Side-chain requirements for a minibinder against a DUF1367 family protein

The chemical problem at this site is to complement charged, polar and nonpolar groups that lie close together. The target, a DUF1367 family protein from Gammaproteobacteria, presents arginine-bearing helices beside a loop containing serines, an isoleucine and a phenylalanine. A binder covering this surface displaces water from all of them and must offer suitable partners in exchange. All structures and changes in binding described here are computed rather than measured, and they may be mistaken.

Target sequence: MAELVLLKGLSGLVPYNPESEEIIKNLKLGAIIQAKFNQPRNPQFHRKFMALLNLAFDHFEPKPIVYNEVAIVPEKNFEEFRRWVTIRAGFFDFIGYPNGTYRARAKSISFANMDEQEFSHLYSKAIDVLLEDVLNDYETYDQVESTVNKIIGFA

Starting design, a helical minibinder of 88 residues: NKFIEEVIKELEKLIKKVKKKGSKDAKKAVKVLKKMKKLLKKAESLEEVEEIVNEKLEDIEIILYYDLDDIYNFAKNYLKMLEKEKSQ

Co-folded model of the target and the binder:
């Protein structure tokens, strides 16, 4: 099966490399092509999201609970926090159980399971979630974005 | 369970390899892998093992997105063991 690598140009999708160019050349004029696309993940943007999550993770401490008459301070866990943010941002599946109960399961953000367009949408929603529920010292999307950019670029 | 014991042995090999990397991300990944080992020791069904492994490998893939060879080798060996177990 042929694999195409395409670049979005001003007038549409064009072949990105000579192999892709050759494949297109060999198509018959008037051919109808069915294709599925993904946008490759950007490692720098992934690091930016991790910086955002770390910033927010440092902004809260879990409240004490009582279990079996003992006061316990729950641990906070970064991977669980990431999943919570992902779910709150709207990126989840419902998981059902035989007894009729259900839960939300965070969608995977790994490079194999989420493309760059989906990830960009998640990032924007995550800032909104964090402004609402975690980053109480911040007022605007742009303030959070500026802080994250400083962390990854200048800190 | 013999299957779970074999998975744990492979996991212990992976923990050693990731620990040798020494980076901050590798340390985070080791914590996730040790949690996976703890959960696998308590697992009571094949479905539970699959859920634990899938979730924790995903967490590692996200942490070590730039250095996945050892993780993929573990996943490949795990999938062979799982297929053998399901075919019995």

The starting design meets the target through its third helix. Binder E58 lies against target S108 and hydrogen-bonds to it, while binder D59 forms a salt bridge with target R83. Binder E61 rests on target S110, and binder I62 on target R82. Each variant is made from, and compared with, the working design, meaning the best design up to that point. Mutations always refer to the binder.

The first variant, E44→K, leaves predicted affinity about the same. The position lies in a binder loop, where neither glutamate nor lysine keeps a steady contact with the target. Reversing a charge away from the interface appears to matter little, and E44 is retained.

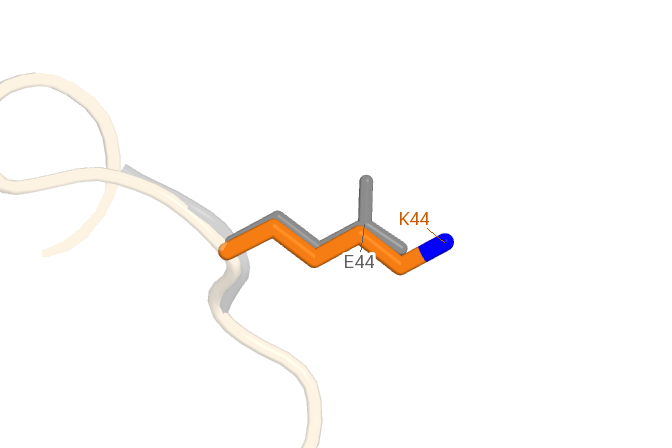
E44→K with the old binder laid onto the new pose and no target residue close enough to draw; in the close-ups, old side chains are gray, new ones orange and target residues blue. Throughout, dashed lines are the polar contacts of just the one model drawn; some don't hold up in repeat predictions, and the text doesn't count them.

With I63→N, predicted affinity falls sharply. The isoleucine, in the third helix, has no steady target contact, yet the variant can no longer be placed on the target with confidence. No lost contact explains this. One possibility is that the isoleucine supports the binder's own packing, which a small polar amide would do poorly. The mutation is discarded.

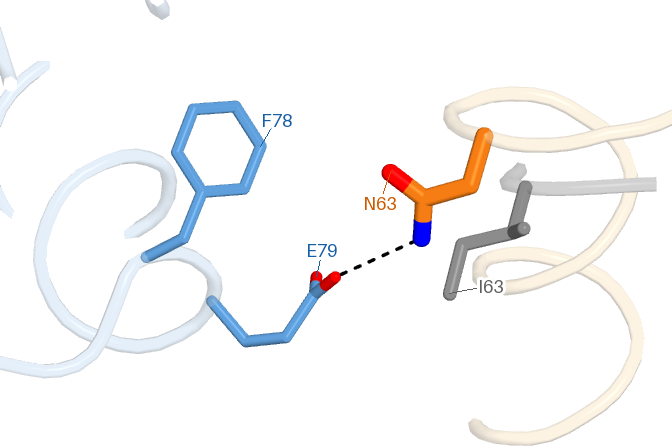
I63→N, shown with target F78 and E79.

Combining E58→L, E61→M and Y65→P causes a large fall in predicted affinity. No reliable binding arrangement emerges. Leucine cannot reproduce the side-chain hydrogen bonding available to E58 at target S108, and methionine removes a carboxylate beside target S110. Proline restricts the backbone of a loop whose tyrosine had only grazed target H46 and R47. Any of these could contribute, and the working design keeps all three original residues.

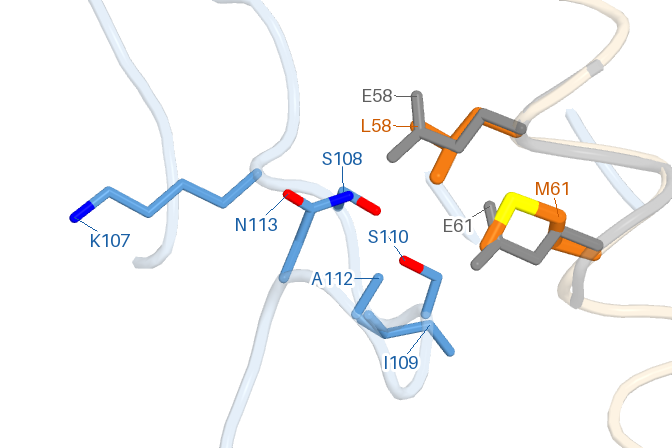
E61→M and E58→L laid onto the earlier design's pose, beside target K107 to S110, A112 and N113.

The set E55→K, E58→H and D59→P also lowers predicted affinity greatly, leaving the binder's position uncertain. All three sites are in the third helix. E55 has no steady contact, but the other mutations alter the partner of target S108 and remove the salt bridge to target R83. The set strips negative charge from a helix facing arginines and inserts a proline, which lacks the amide hydrogen used in helical bonding. These effects cannot be separated, and none of the mutations is kept.

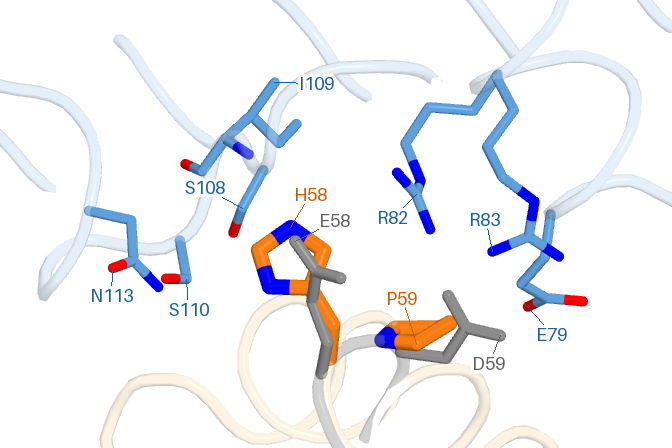
E58→H and D59→P laid onto the earlier design's pose, with target E79, R82, R83, S108 to S110 and N113.

For I63→Y, predicted affinity drops steeply, and the model again fails to settle on a binding mode. Since both a small amide and a large aromatic ring fare badly here, the position may need the particular size and aliphatic shape of isoleucine. That remains an inference, because I63 has no steady hold on the target. The isoleucine stays.

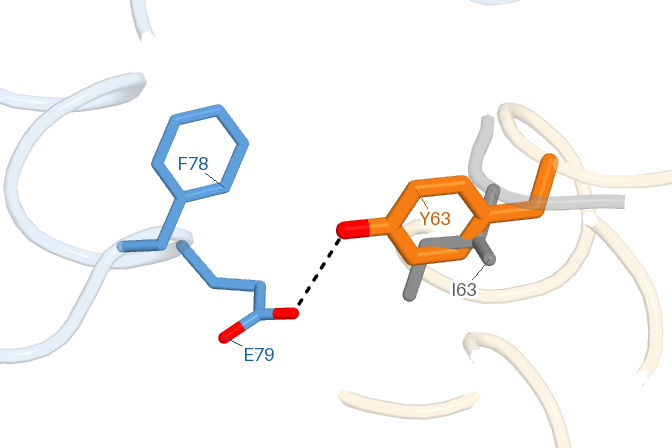
I63→Y, shown with target F78 and E79.

Together, E55→K, D59→E and E61→R bring predicted affinity far below that of the working design. The complex is too uncertain for new contacts to be assigned. Glutamate preserves the charge that D59 offers target R83, although with a longer reach. The other mutations turn acids into bases, including the residue resting on target S110. Repulsion from the arginine-rich surface is a plausible cause, but no single mutation can be blamed. The set is dropped.

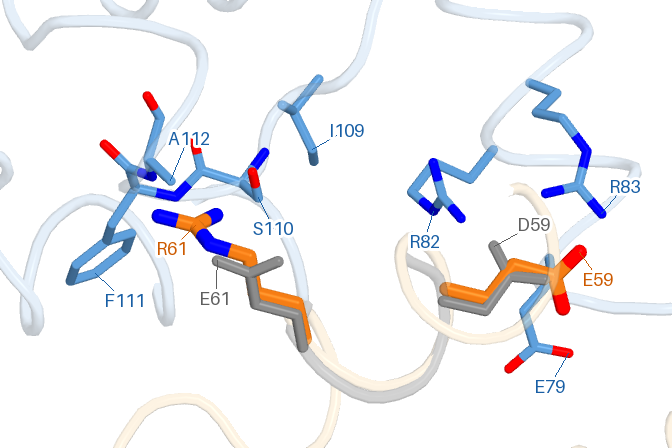
E61→R and D59→E laid onto the earlier design's pose, with target E79, R82, R83 and I109 to A112.

When I60→V, I71→V and L79→K are introduced together, predicted affinity rises. Positions 60, in the third helix, and 71, in the fourth, each lose a methylene group and have no steady target contact before or after. At position 79, also in the fourth helix, the leucine had no lasting contact, whereas lysine lies against target A112. Its hydrocarbon stem can cover a methyl group while its charged tip remains in water. This may help, but so may altered packing around the valines, so the gain belongs to the set. All three enter the working design.

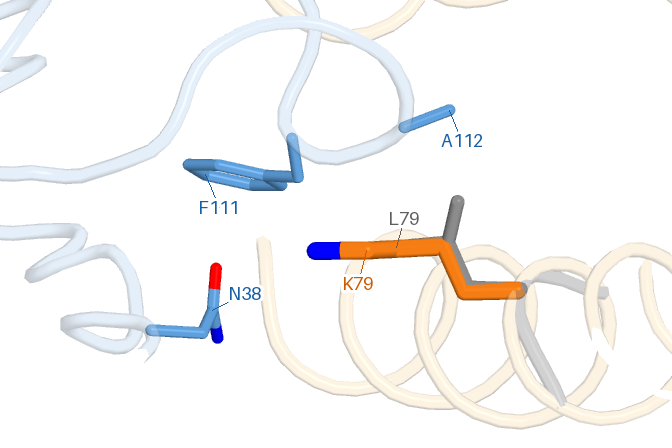
L79→K with the old binder laid onto the new pose, near target N38, F111 and A112.

The mutation K76→Q raises predicted affinity further. Neither residue at this fourth-helix position touches the target steadily, so direct contacts do not account for the improvement. Removing a positive charge may ease the approach to a basic surface. Q76 is carried forward.

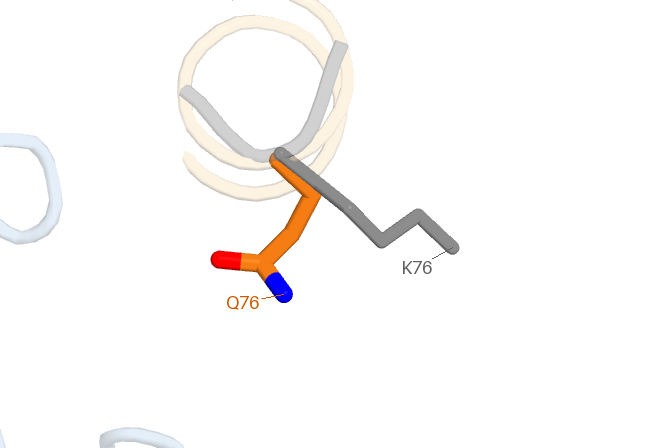
K76→Q, with no target residue close enough to draw.

On making I62→A, predicted affinity rises. In the working design, this third-helix isoleucine presses against target M50 and R82, whereas alanine only brushes target H46, M50, F78 and R82. New contacts appear elsewhere: binder N54 settles against target S108, and binder D59 gains a salt bridge with target R82. The branched side chain may have obstructed the arginine or kept the helix from seating well. Giving up a nonpolar contact can thus pay if it lets neighbouring groups meet. A62 joins the working design.

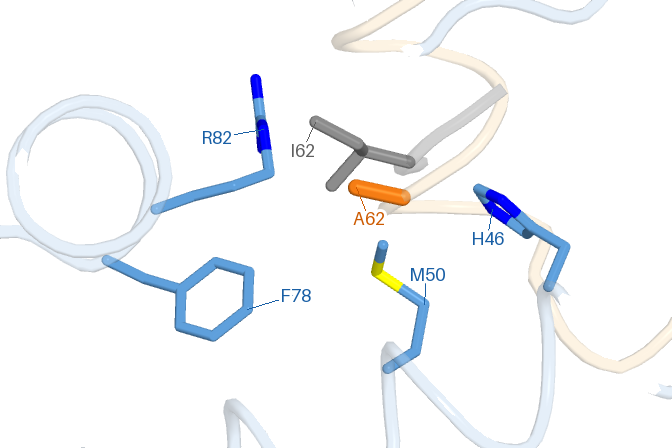
I62→A, shown with target H46, M50, F78 and R82.

Predicted affinity falls markedly with E61→Y. In the current working design, this third-helix glutamate lies against target S110 and F111 and hydrogen-bonds to both S110 and the backbone of F111. Its own backbone also bonds to target H46. The tyrosine variant has no dependable placement. A carboxylate is well suited to accepting hydrogen bonds from a hydroxyl and a backbone amide, and a bulky, neutral phenol probably cannot reproduce that geometry. E61 is retained.

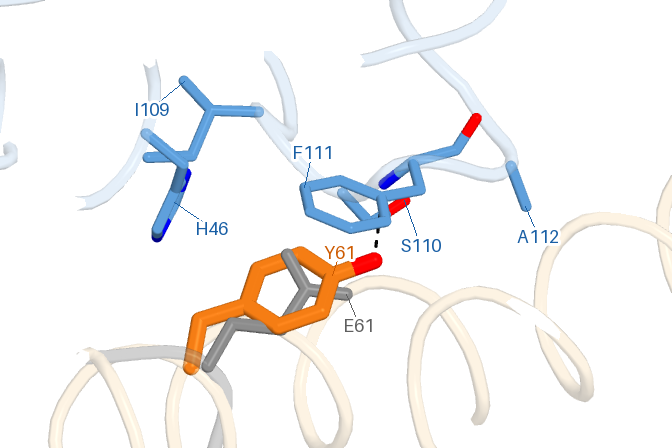
E61→Y, shown with target H46 and I109 to A112.

The substitution Y65→Q lowers predicted affinity. From its binder loop, the tyrosine lies against target R47 and M50. Glutamine keeps the M50 contact and adds a hydrogen bond to target N54, but loses R47. The new bond apparently fails to compensate for a broad ring that can cover both an arginine and a methionine. The working design keeps Y65.

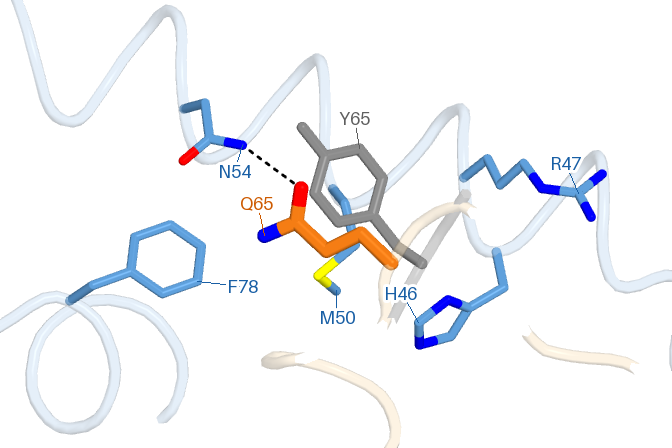
Y65→Q, shown with target H46, R47, M50, N54 and F78.

With E61→I, the fall in predicted affinity is large, and no well-defined complex is obtained. Isoleucine offers nonpolar surface to target F111 but has no side-chain acceptor for that residue's backbone or for target S110. Taken with the tyrosine result, this suggests that the glutamate's hydrogen bonds matter more than added hydrophobicity. It also fits the earlier combinations containing methionine or arginine here, without proving why they fared badly. The glutamate stays.

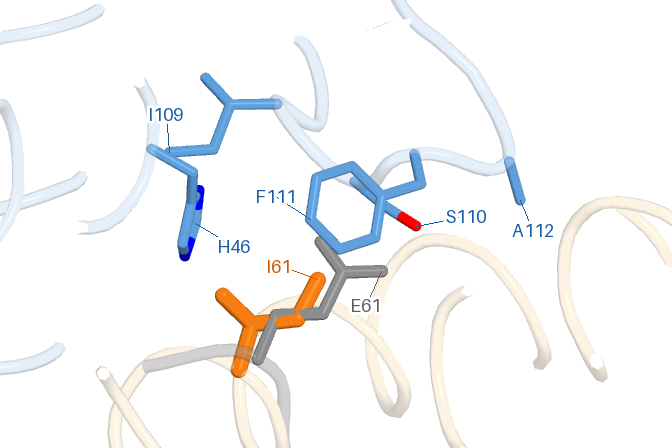
E61→I laid onto the earlier design's pose, with target H46 and I109 to A112.

Shortening a fourth-helix side chain through L68→A leaves predicted affinity essentially unchanged. Leucine touches target P43, H46 and F111, while alanine reaches only F111. Elsewhere, binder A62 comes to rest on target M50, and binder E58 loses a hydrogen bond to the backbone of target I109. A small shift of the binder may offset the losses. With no clear gain, L68 is kept.

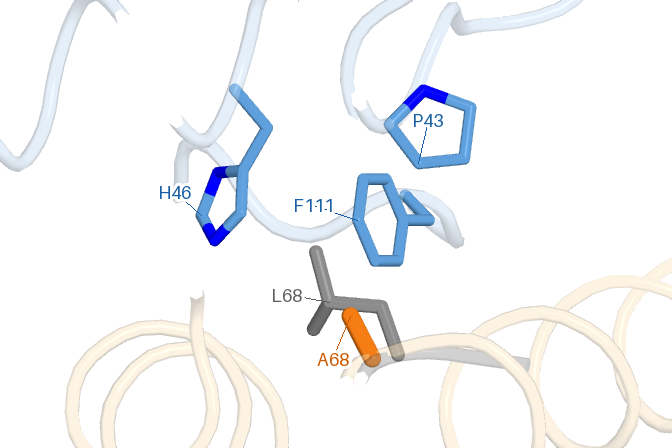
L68→A, shown with target P43, H46 and F111.

Predicted affinity holds roughly steady after Y66→E. The loop tyrosine lies against target R47 and A155, and glutamate exchanges those contacts for a salt bridge with R47. An arginine can be met by either an aromatic face or a negative charge, and here the two seem about equally useful. Y66 remains in the working design.

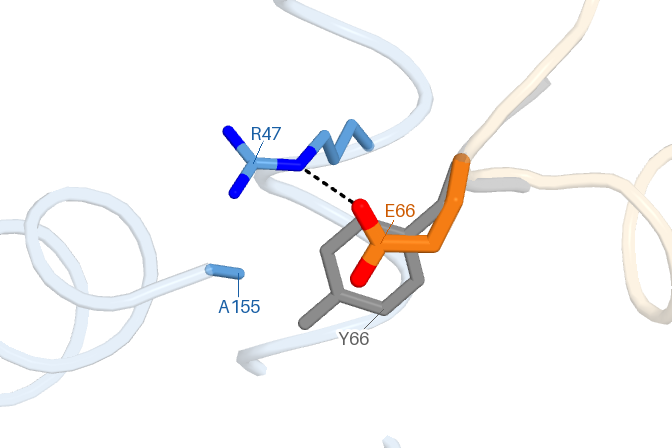
Y66→E, shown with target R47 and A155.

The variant D59→N shows no appreciable change in predicted affinity. The third-helix aspartate forms salt bridges with target R82 and R83, whereas asparagine hydrogen-bonds to target E79 and R82. The bond from binder E58 to the backbone of target I109 is also lost. An amide can both donate and accept hydrogen bonds, which may let it suit this mixed-charge patch about as well as an acid. The charge therefore appears dispensable, although D59 is retained.

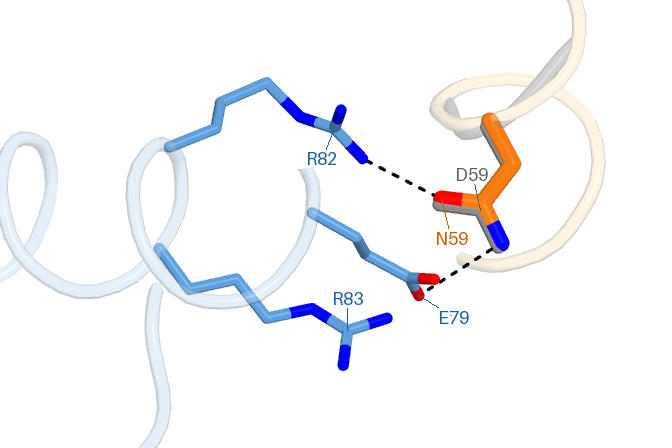
D59→N, shown with target E79, R82 and R83.

Enlarging a third-helix residue through L57→Y makes predicted affinity fall steeply. Leucine only skims target S110 and A112, and the tyrosine variant cannot be positioned reliably. The ring may crowd the target loop or disturb the binder's own packing. A light contact need not mean that there is room to fill, and the mutation is discarded.

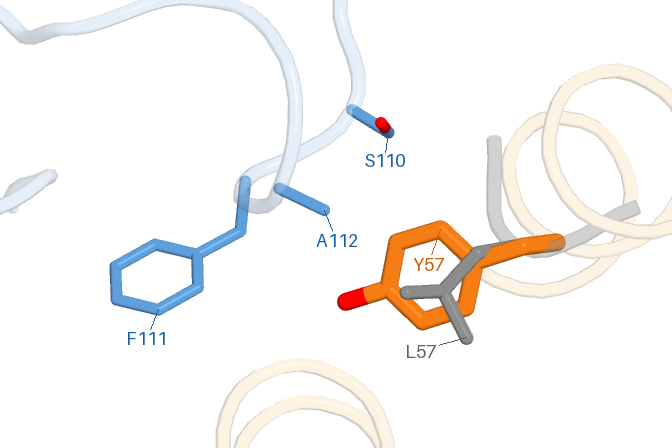
L57→Y, shown with target S110, F111 and A112.

After E55→D, predicted affinity is much as before. The third-helix glutamate makes only marginal contact with target R83, and the shorter aspartate forms a salt bridge with it. Meanwhile, binder E58 loses its hydrogen bond to the backbone of target I109. The changes may cancel, or the new ion pair may add little once the cost of shedding water is paid. E55 stays.

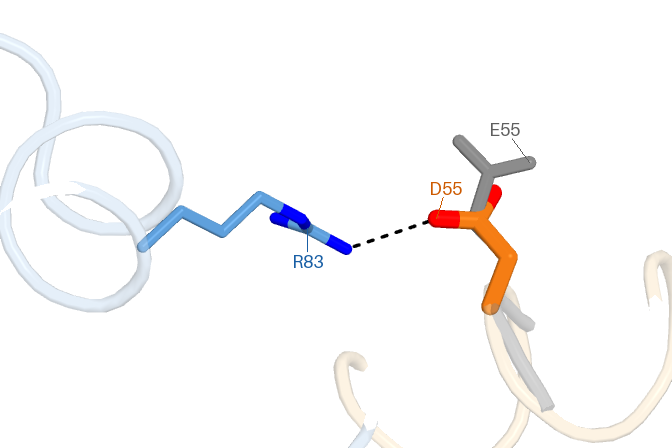
E55→D, shown with target R83.

The best design overall carries I60→V, I62→A, I71→V, K76→Q and L79→K. Its predicted affinity is far above that of the starting design, and its interface is modelled with confidence.

Final design: NKFIEEVIKELEKLIKKVKKKGSKDAKKAVKVLKKMKKLLKKAESLEEVEEIVNEKLEDVEAILYYDLDDVYNFAQNYKKMLEKEKSQ

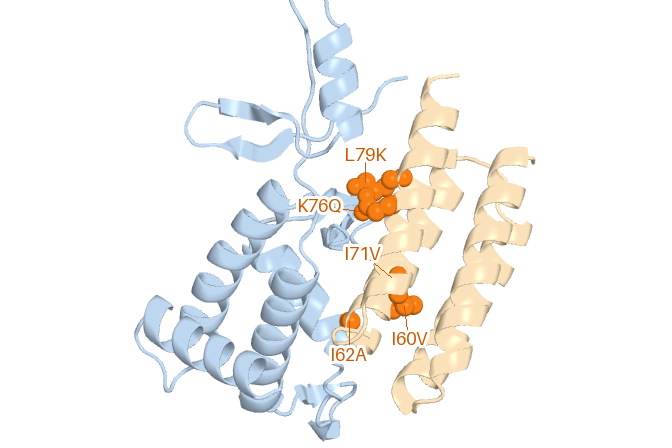
The whole final complex, with the target in pale blue, the binder in pale orange and side chains that differ from the start as orange spheres.

The predictions favor a binder that presents an acidic third helix to the target's loop from S108 to N113 and its arginines R82 and R83. The clearest preference is for glutamate at binder position 61, bonding to target S110 and the backbone of F111. Binder E58 pairs with target R82 and bonds to the backbone of I109, although it is never varied alone. Binder position 59 accepts aspartate or asparagine, and position 62 does better with alanine than isoleucine. Binder Y65 favors its ring over an amide against target R47 and M50, while position 66 can meet R47 with either a ring or an acid.

In the modelled complex, the fourth helix extends the interface. Binder L68, which tolerates alanine, joins Y72 and A75 around target F111, and binder A75, Y78 and K79 cover target A112. Binder N54 bonds to target S108 and N113, and binder E51 and K80 form salt bridges with target R105 and E3, respectively, though none of these three is tested by mutation. The predictions also favor keeping binder I63 and choosing glutamine over lysine at position 76, despite their lack of steady target contacts. They argue against aromatic or aliphatic replacements for E61, against tyrosine at position 57 and, less directly, against combinations that add positive charge or proline to the third helix.